User: A phenylalanine sits on a helix of my target, a thioredoxin family protein from Bacillaceae. What suits the surface around it?

Target: MRLLKFETATCPKCPVVSNFLMQQDVPFETVDAKEDSKTAQSFQIMSVPTTILLDDENKEIARSTGVNPKELMQIIHTYQKGESSHV

Starting minibinder: PEEEEPLAGDLSSPEARRLHAFALRVARKDPSAKEMLRAVIRALRAGKDEAPIDEDRYSPDVLNVYLMMMAFAMKHGSRRAIRLARRVIAEA

In silico complex, binder last:
């Protein structure tokens, strides 16, 4: 599973979500919705930040918009369960 | 006295210590962090999993404290999050 976070260069709330994901030790990839508008359109991104959880086939499992602790924690828990770490 | 609760207090875990330090630093610089934390305390006491905050009213740092505090409540329980939030309010 992979996390995508859609952002723009001037988005003041986007670093908030990035910092939160780093604090939870969850890796994520960023997509600049202006620079890669095609990807943003394919995921129907209407606002930033938007955090999307993808399966191994790049299908959307879940998403969260803005600074929403409930949605973000559900995404994080789903990601962590899918990684099933035991090292 | 109680068994383990006083010794395992609010700052017993690395996550609680990091949240406390960051929230305190933010609250000392931005008074609106205390208002946000009071709203968080009210929501958690009412058994809610979100507080009625306006994302556009708060700075990025205050919003980060909000996320961290709510995540902490979901992971470690609302009572511990309330105590930690109260500690930050009192110390700032």
């Amino acid at each position: 599973m992979r996390l995508l976070k859609f952002e723009t260069a001037t988005c003041p709330k986007c670093p908030v979500v990035s910092n939160f994901l780093m604090q939870q030790d969850v890796p994520f990839e960023t997509v600049d919705a202006k620079e890669d508008s095609k990807t943003a359109q394919s995921f129907q991104i209407m606002s930033v930040p938007t955090t999307i959880l993808l399966d191994d086939e790049n299908k959307e499992i879940a998403r969260s918009t803005g600074v929403n602790p409930k949605e973000l924690m559900q995404i994080i828990h789903t990601y962590q369960k899918g990684e099933s770490s035991h090292v | 006295p109680e068994e383990e609760e006083p010794l395992a207090g609010d700052l017993s875990s690395p996550e609680a210590r990091r949240l406390h330090a960051f929230a305190l630093r933010v609250a000392r610089k931005d008074p609106s962090a205390k208002e946000m934390l009071r709203a968080v305390i009210r929501a958690l006491r009412a058994g809610k999993d979100e507080a009625p905050i306006d994302e556009d009213r708060y700075s990025p740092d205050v919003l980060n404290v909000y996320l961290m505090m709510m995540a902490f409540a979901m992971k470690h329980g609302s009572r511990r999050a309330i105590r930690l939030a109260r500690r930050v309010i009192a110390e700032a």

Model: That is target F20, which forms a nonpolar patch with V16, V67, P69, L72 and M73, bordered by K13, N19, Q23, Q24 and K70. The binder covers it with helix 3 and a nearby loop. All structures and binding changes here are computed predictions, not measurements.

User: What does the replacement L7E do?

Model: Binder L7, in a loop, has no lasting contact with the target. The design is predicted to bind about the same. Glutamate finds no partner either, so the start remains the running best.

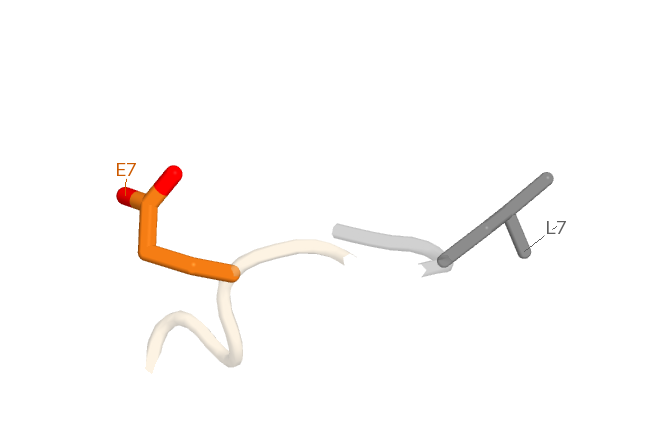
L7E, with the old binder laid onto the new pose and no target residue near enough to draw; close-ups show old side chains gray, new ones orange and target residues blue. The close-ups each come from a single predicted structure, whose polar contacts are dashed; the description keeps to bonds found in a majority of the models.

User: And L67R with M68F?

Model: On helix 3, binder L67 nestles among target F20, V67, P69 and L72, while M68 meets target Q23. Predicted binding is far worse, and the binder cannot be placed reliably. Burying a charge in that nonpolar hollow is a likely cause, though M68F may contribute.

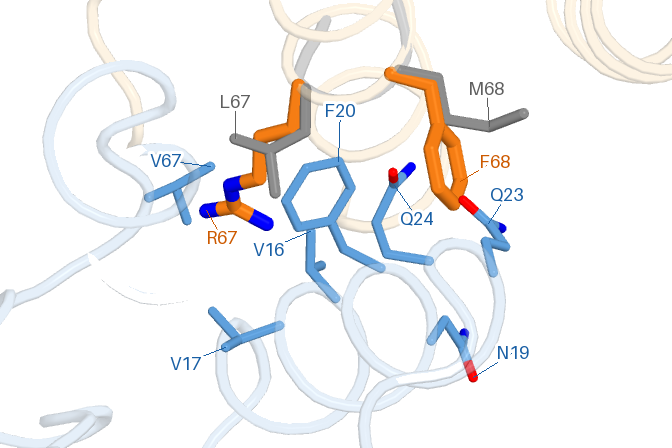
L67R and M68F laid onto the earlier pose, beside target V16, N19, F20, Q23 and V67.

User: What about E55L, P60Y and Y66M?

Model: Binder loop residue E55 forms a salt bridge with target K13 and hydrogen-bonds to the backbone of target V67. On helix 3, P60 grazes target P12 and V16, and Y66 rests on target P69. This design is predicted to bind far worse. Y60 reaches target P15 and V16, and M66 keeps P69, but L55 only leans on V67. Losing the loop's polar bonds may outweigh the gains.

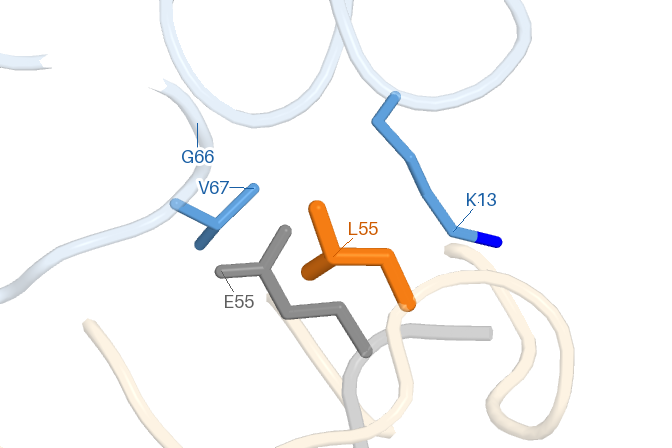
E55L with target K13, G66 and V67.

User: How does L67F fare alone?

Model: It replaces the leucine in the hollow beside target F20, and the model expects much worse binding. The ring keeps leucine's partners and adds target V16 and N68, while binder M74 loses target P69. The extra bulk probably disturbs how the helix sits.

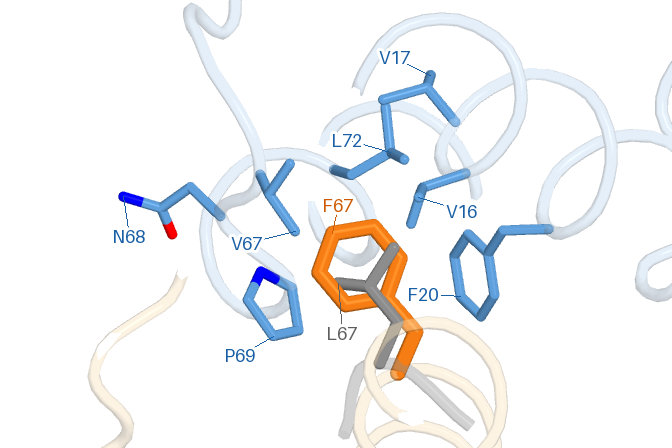
L67F among target V16, F20, V67, N68, P69 and L72.

User: What happens with E55Q and A71Q?

Model: Binder E55 pairs with target K13, and A71, on helix 3, lies against target F20 and M73. The pair is predicted to bind far worse. Q55 keeps the backbone bond but loses the salt bridge. Q71 hydrogen-bonds to target Q24, while binder K75 loses Q24 and M73. Lost charge or crowding could be responsible.

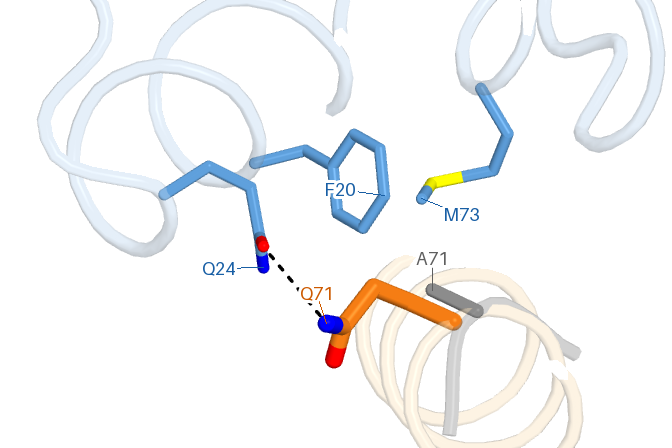
A71Q with target F20, Q24 and M73.

User: And E15L, E55Q and L67N together?

Model: Binder E15, on helix 1, skims target Q24, E55 holds target K13, and L67 fills the hollow. Far worse binding is predicted, with no dependable arrangement of the complex. A polar asparagine plausibly suits the hollow poorly, but its effect is not isolated.

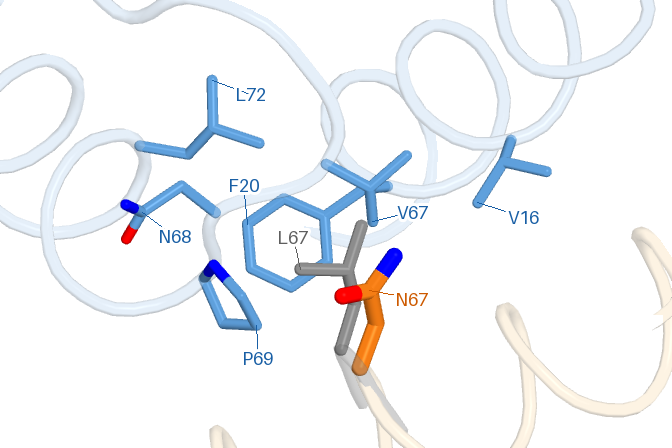
L67N with target F20, V67, P69 and L72.

User: What of N64K and Y66K?

Model: Binder N64, on helix 3, hydrogen-bonds to target Q23, and Y66 covers target P69. The design is expected to bind far worse, and its placement is too uncertain to read contacts. The new lysines may be unwelcome on a surface already carrying target K13 and K70.

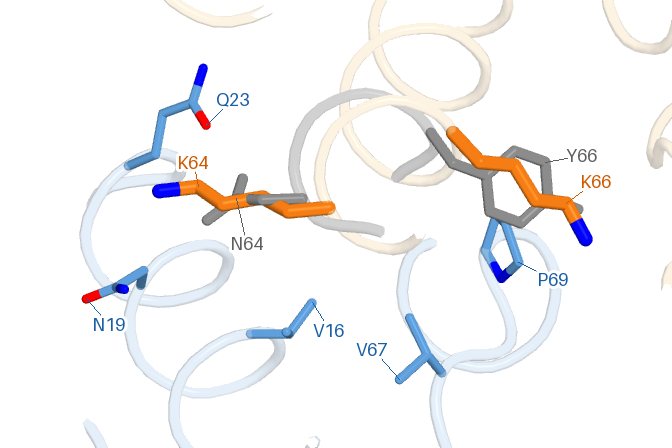
N64K and Y66K with target V16, N19, Q23, V67 and P69.

User: How about Y66M with M70F?

Model: Both binder residues touch target P69 from helix 3. The prediction is for worse binding. Both new side chains still reach P69, and binder E50 gains target K70, but M74 loses target P69 and K70, and K75 loses target M73. Reshaping this spot may loosen the end of the helix.

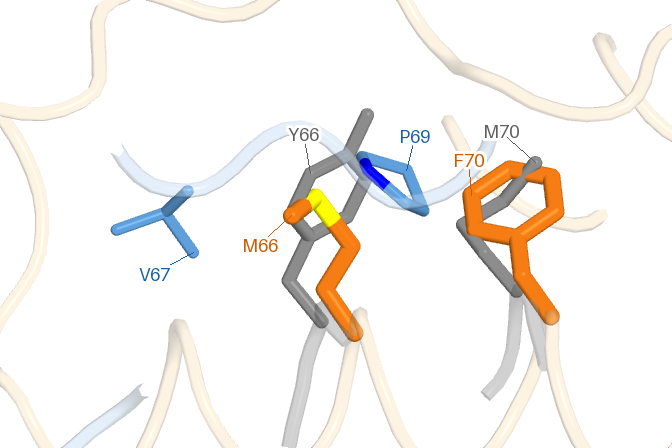
Y66M and M70F with target V67 and P69.

User: What does N64Q do?

Model: It lengthens the binder amide that bonds to target Q23. The design is predicted to bind better and becomes the running best. Q64 instead hydrogen-bonds to target N19 and lies against V16, while binder P60 settles onto target P12. The extra methylene seems to offer both reach and nonpolar contact.

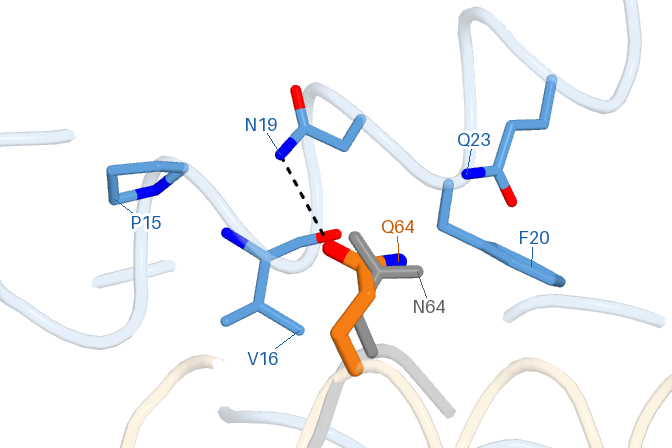
N64Q with target V16, N19, F20 and Q23.

User: And Y66I, L67M and K75E?

Model: Binder Y66 meets target P69, L67 occupies the hollow, and K75, on helix 3, bonds to target Q24 and touches M73. Modelled binding is far worse. M67 keeps leucine's partners, but I66 and E75 lose steady contact, which suggests the cost lies at least partly with them.

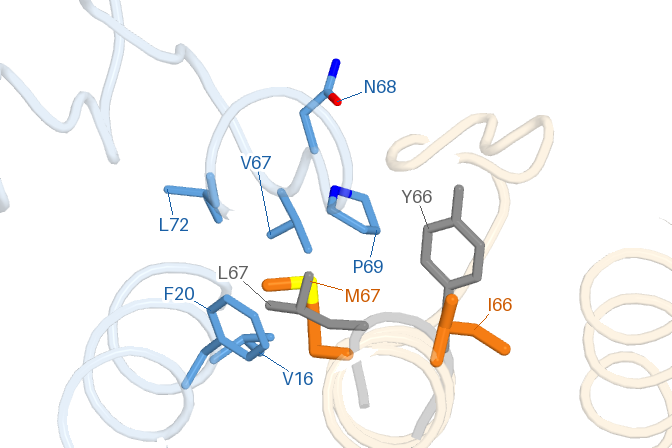
L67M and Y66I with target F20, V67, P69 and L72.

User: What about E55D with L63F?

Model: Binder E55 links target K13 and the V67 backbone, while L63, on helix 3, lies against target K13 and V16. This combination is predicted to bind much worse. D55 only brushes K13, F63 trades V16 for V67, and binder Q64 loses its bond to target N19. Aspartate may be too short, or the ring too bulky.

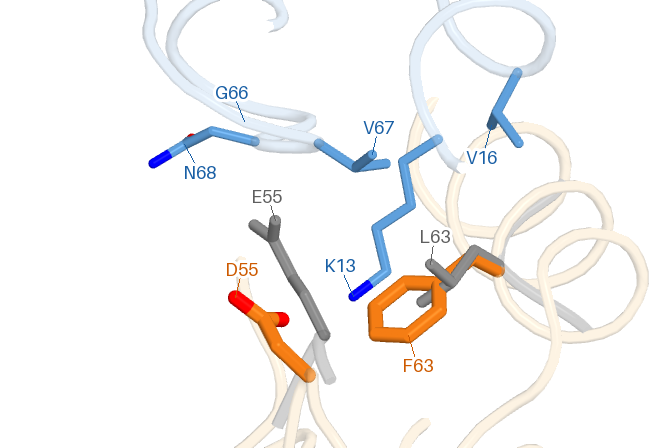
E55D and L63F with target K13, V16, G66, V67 and N68.

User: How do E55T and A73G fare?

Model: Binder E55 has its salt bridge and backbone bond, whereas A73, on helix 3, makes no lasting target contact. Better binding is predicted, and both replacements join the running best. T55 hydrogen-bonds to target K13, and G73 stays out of contact. Binder E50 gains a hydrogen bond to target N68, while D49 loses its salt bridge to target K70. The loop may settle more favorably, though neither replacement can be credited alone.

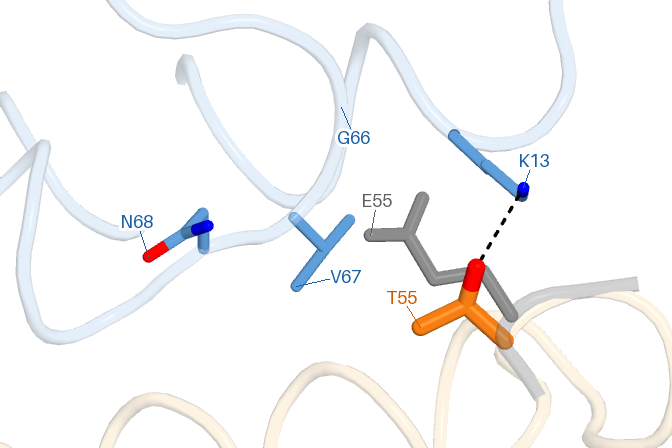
E55T with target K13, G66, V67 and N68.

User: What happens with Q64M and L67Y?

Model: Binder Q64 bonds to target N19 and the V16 backbone, and L67 sits beside target F20. The design is predicted to bind far worse, and no trustworthy pose emerges. Tyrosine probably overfills the hollow, as phenylalanine seems to, though Q64M's share is unknown.

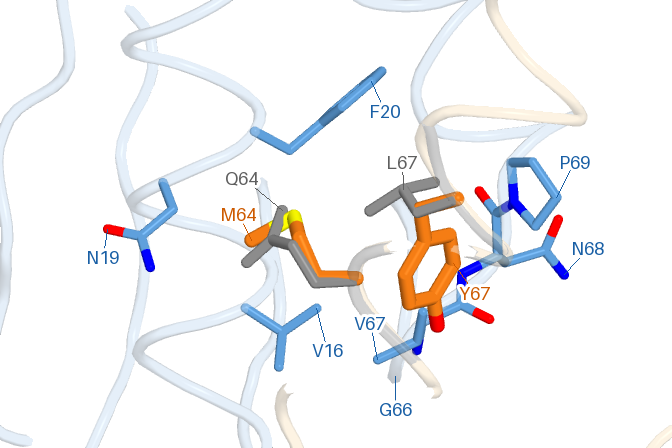
L67Y and Q64M laid onto the earlier pose, beside target V16, N19, F20, V67 and P69.

User: And L63Q?

Model: Binder L63 rests against target K13 and V16. With glutamine there, computed binding is far worse. Q63 retains only V16, and the hydrogen bonds from binder E50, T55 and Q64 to target N68, K13 and N19 disappear. Leucine's fit may hold those neighbors in position.

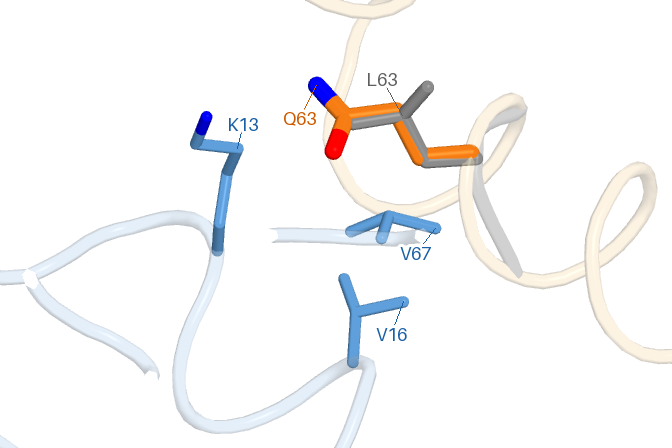
L63Q with target K13, V16 and V67.

User: What does D61K do?

Model: Binder D61 is on helix 3 but has no regular target partner. Predicted binding is essentially unchanged, and the running best stays. Lysine also makes no steady contact, which likely explains why reversing the charge matters little.

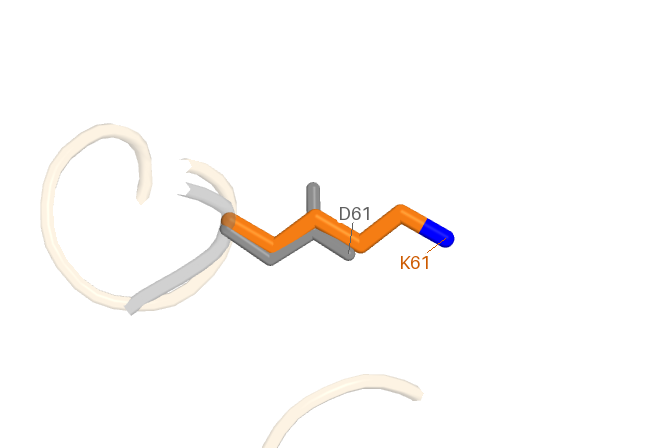
D61K, with no target residue near enough to draw.

User: How about K48E, Q64L and S78K?

Model: Binder K48, in a loop, and S78, on helix 4, lie off the interface, while Q64 bonds to target V16 and N19. The model expects this design to bind better, so all three carry forward. L64 gives up the hydrogen bonds and presses against target N19 and F20, while E48 and K78 remain out of contact. Wider nonpolar cover of F20 is a plausible reason, but the charge replacements could contribute.

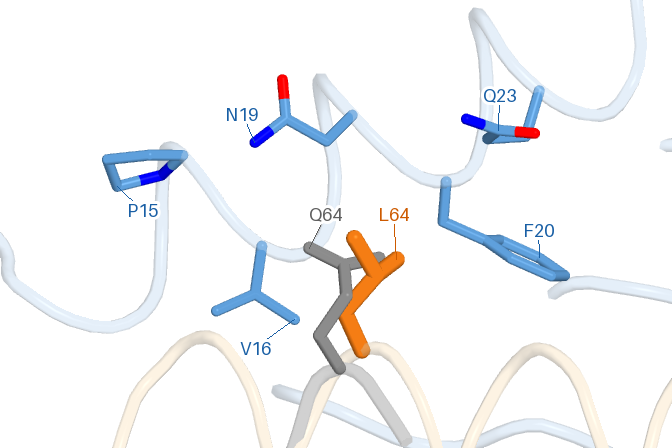
Q64L with target V16, N19, F20 and Q23.

User: And E50R, L63I and A71H?

Model: Binder loop residue E50 bonds to target N68 and touches P69 and K70. L63 now meets target V16 and V67, and A71 meets target F20 and M73. Predicted binding is far worse. R50 loses contact, I63 keeps its partners, and H71 adds target Q24 as binder K75 loses Q24 and M73. Binder D49 regains its salt bridge and L64 reaches target V16, apparently too little to offset those losses.

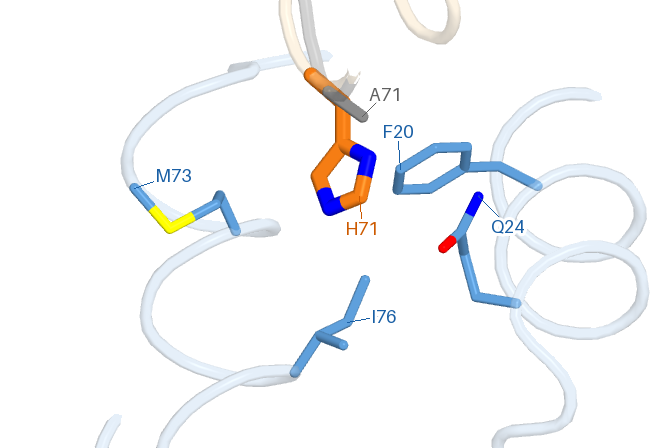
A71H with target F20, Q24, M73 and I76.

User: Which design is best overall, and what does this target want?

Model: The best carries K48E, E55T, N64L (by way of glutamine), A73G and S78K. It is predicted to bind far better than the start, with a confidently modelled interface.

Its sequence: PEEEEPLAGDLSSPEARRLHAFALRVARKDPSAKEMLRAVIRALRAGEDEAPIDTDRYSPDVLLVYLMMMAFGMKHGKRRAIRLARRVIAEA

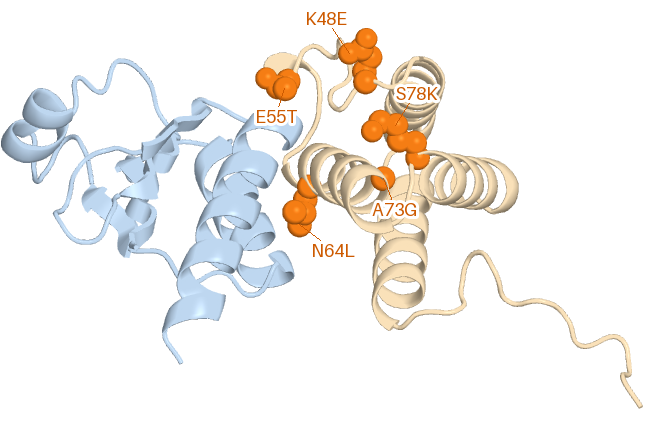
The final complex, target pale blue and binder pale orange, with side chains that differ from the start as orange spheres.

The predictions favor a helix with a closely fitting nonpolar face. Binder position 67 wants leucine among target F20, V67, P69 and L72, and position 63 wants leucine against target V16. At 64, glutamine improves on asparagine, and the best design has leucine reaching target F20. Binder Y66, M70 and M74 cover target P69, while a small A71 appears to leave room for K75 to reach target Q24.

At the rim, the favored partners are polar: binder T55 and D56 for target K13, and binder E50 for target N68. The clearest things to avoid are an aromatic ring at 67 and glutamine at 63. Charged or polar residues at 67, larger ones at 71, and giving up Y66 or K75 also look unfavorable, though that evidence comes only from combined replacements.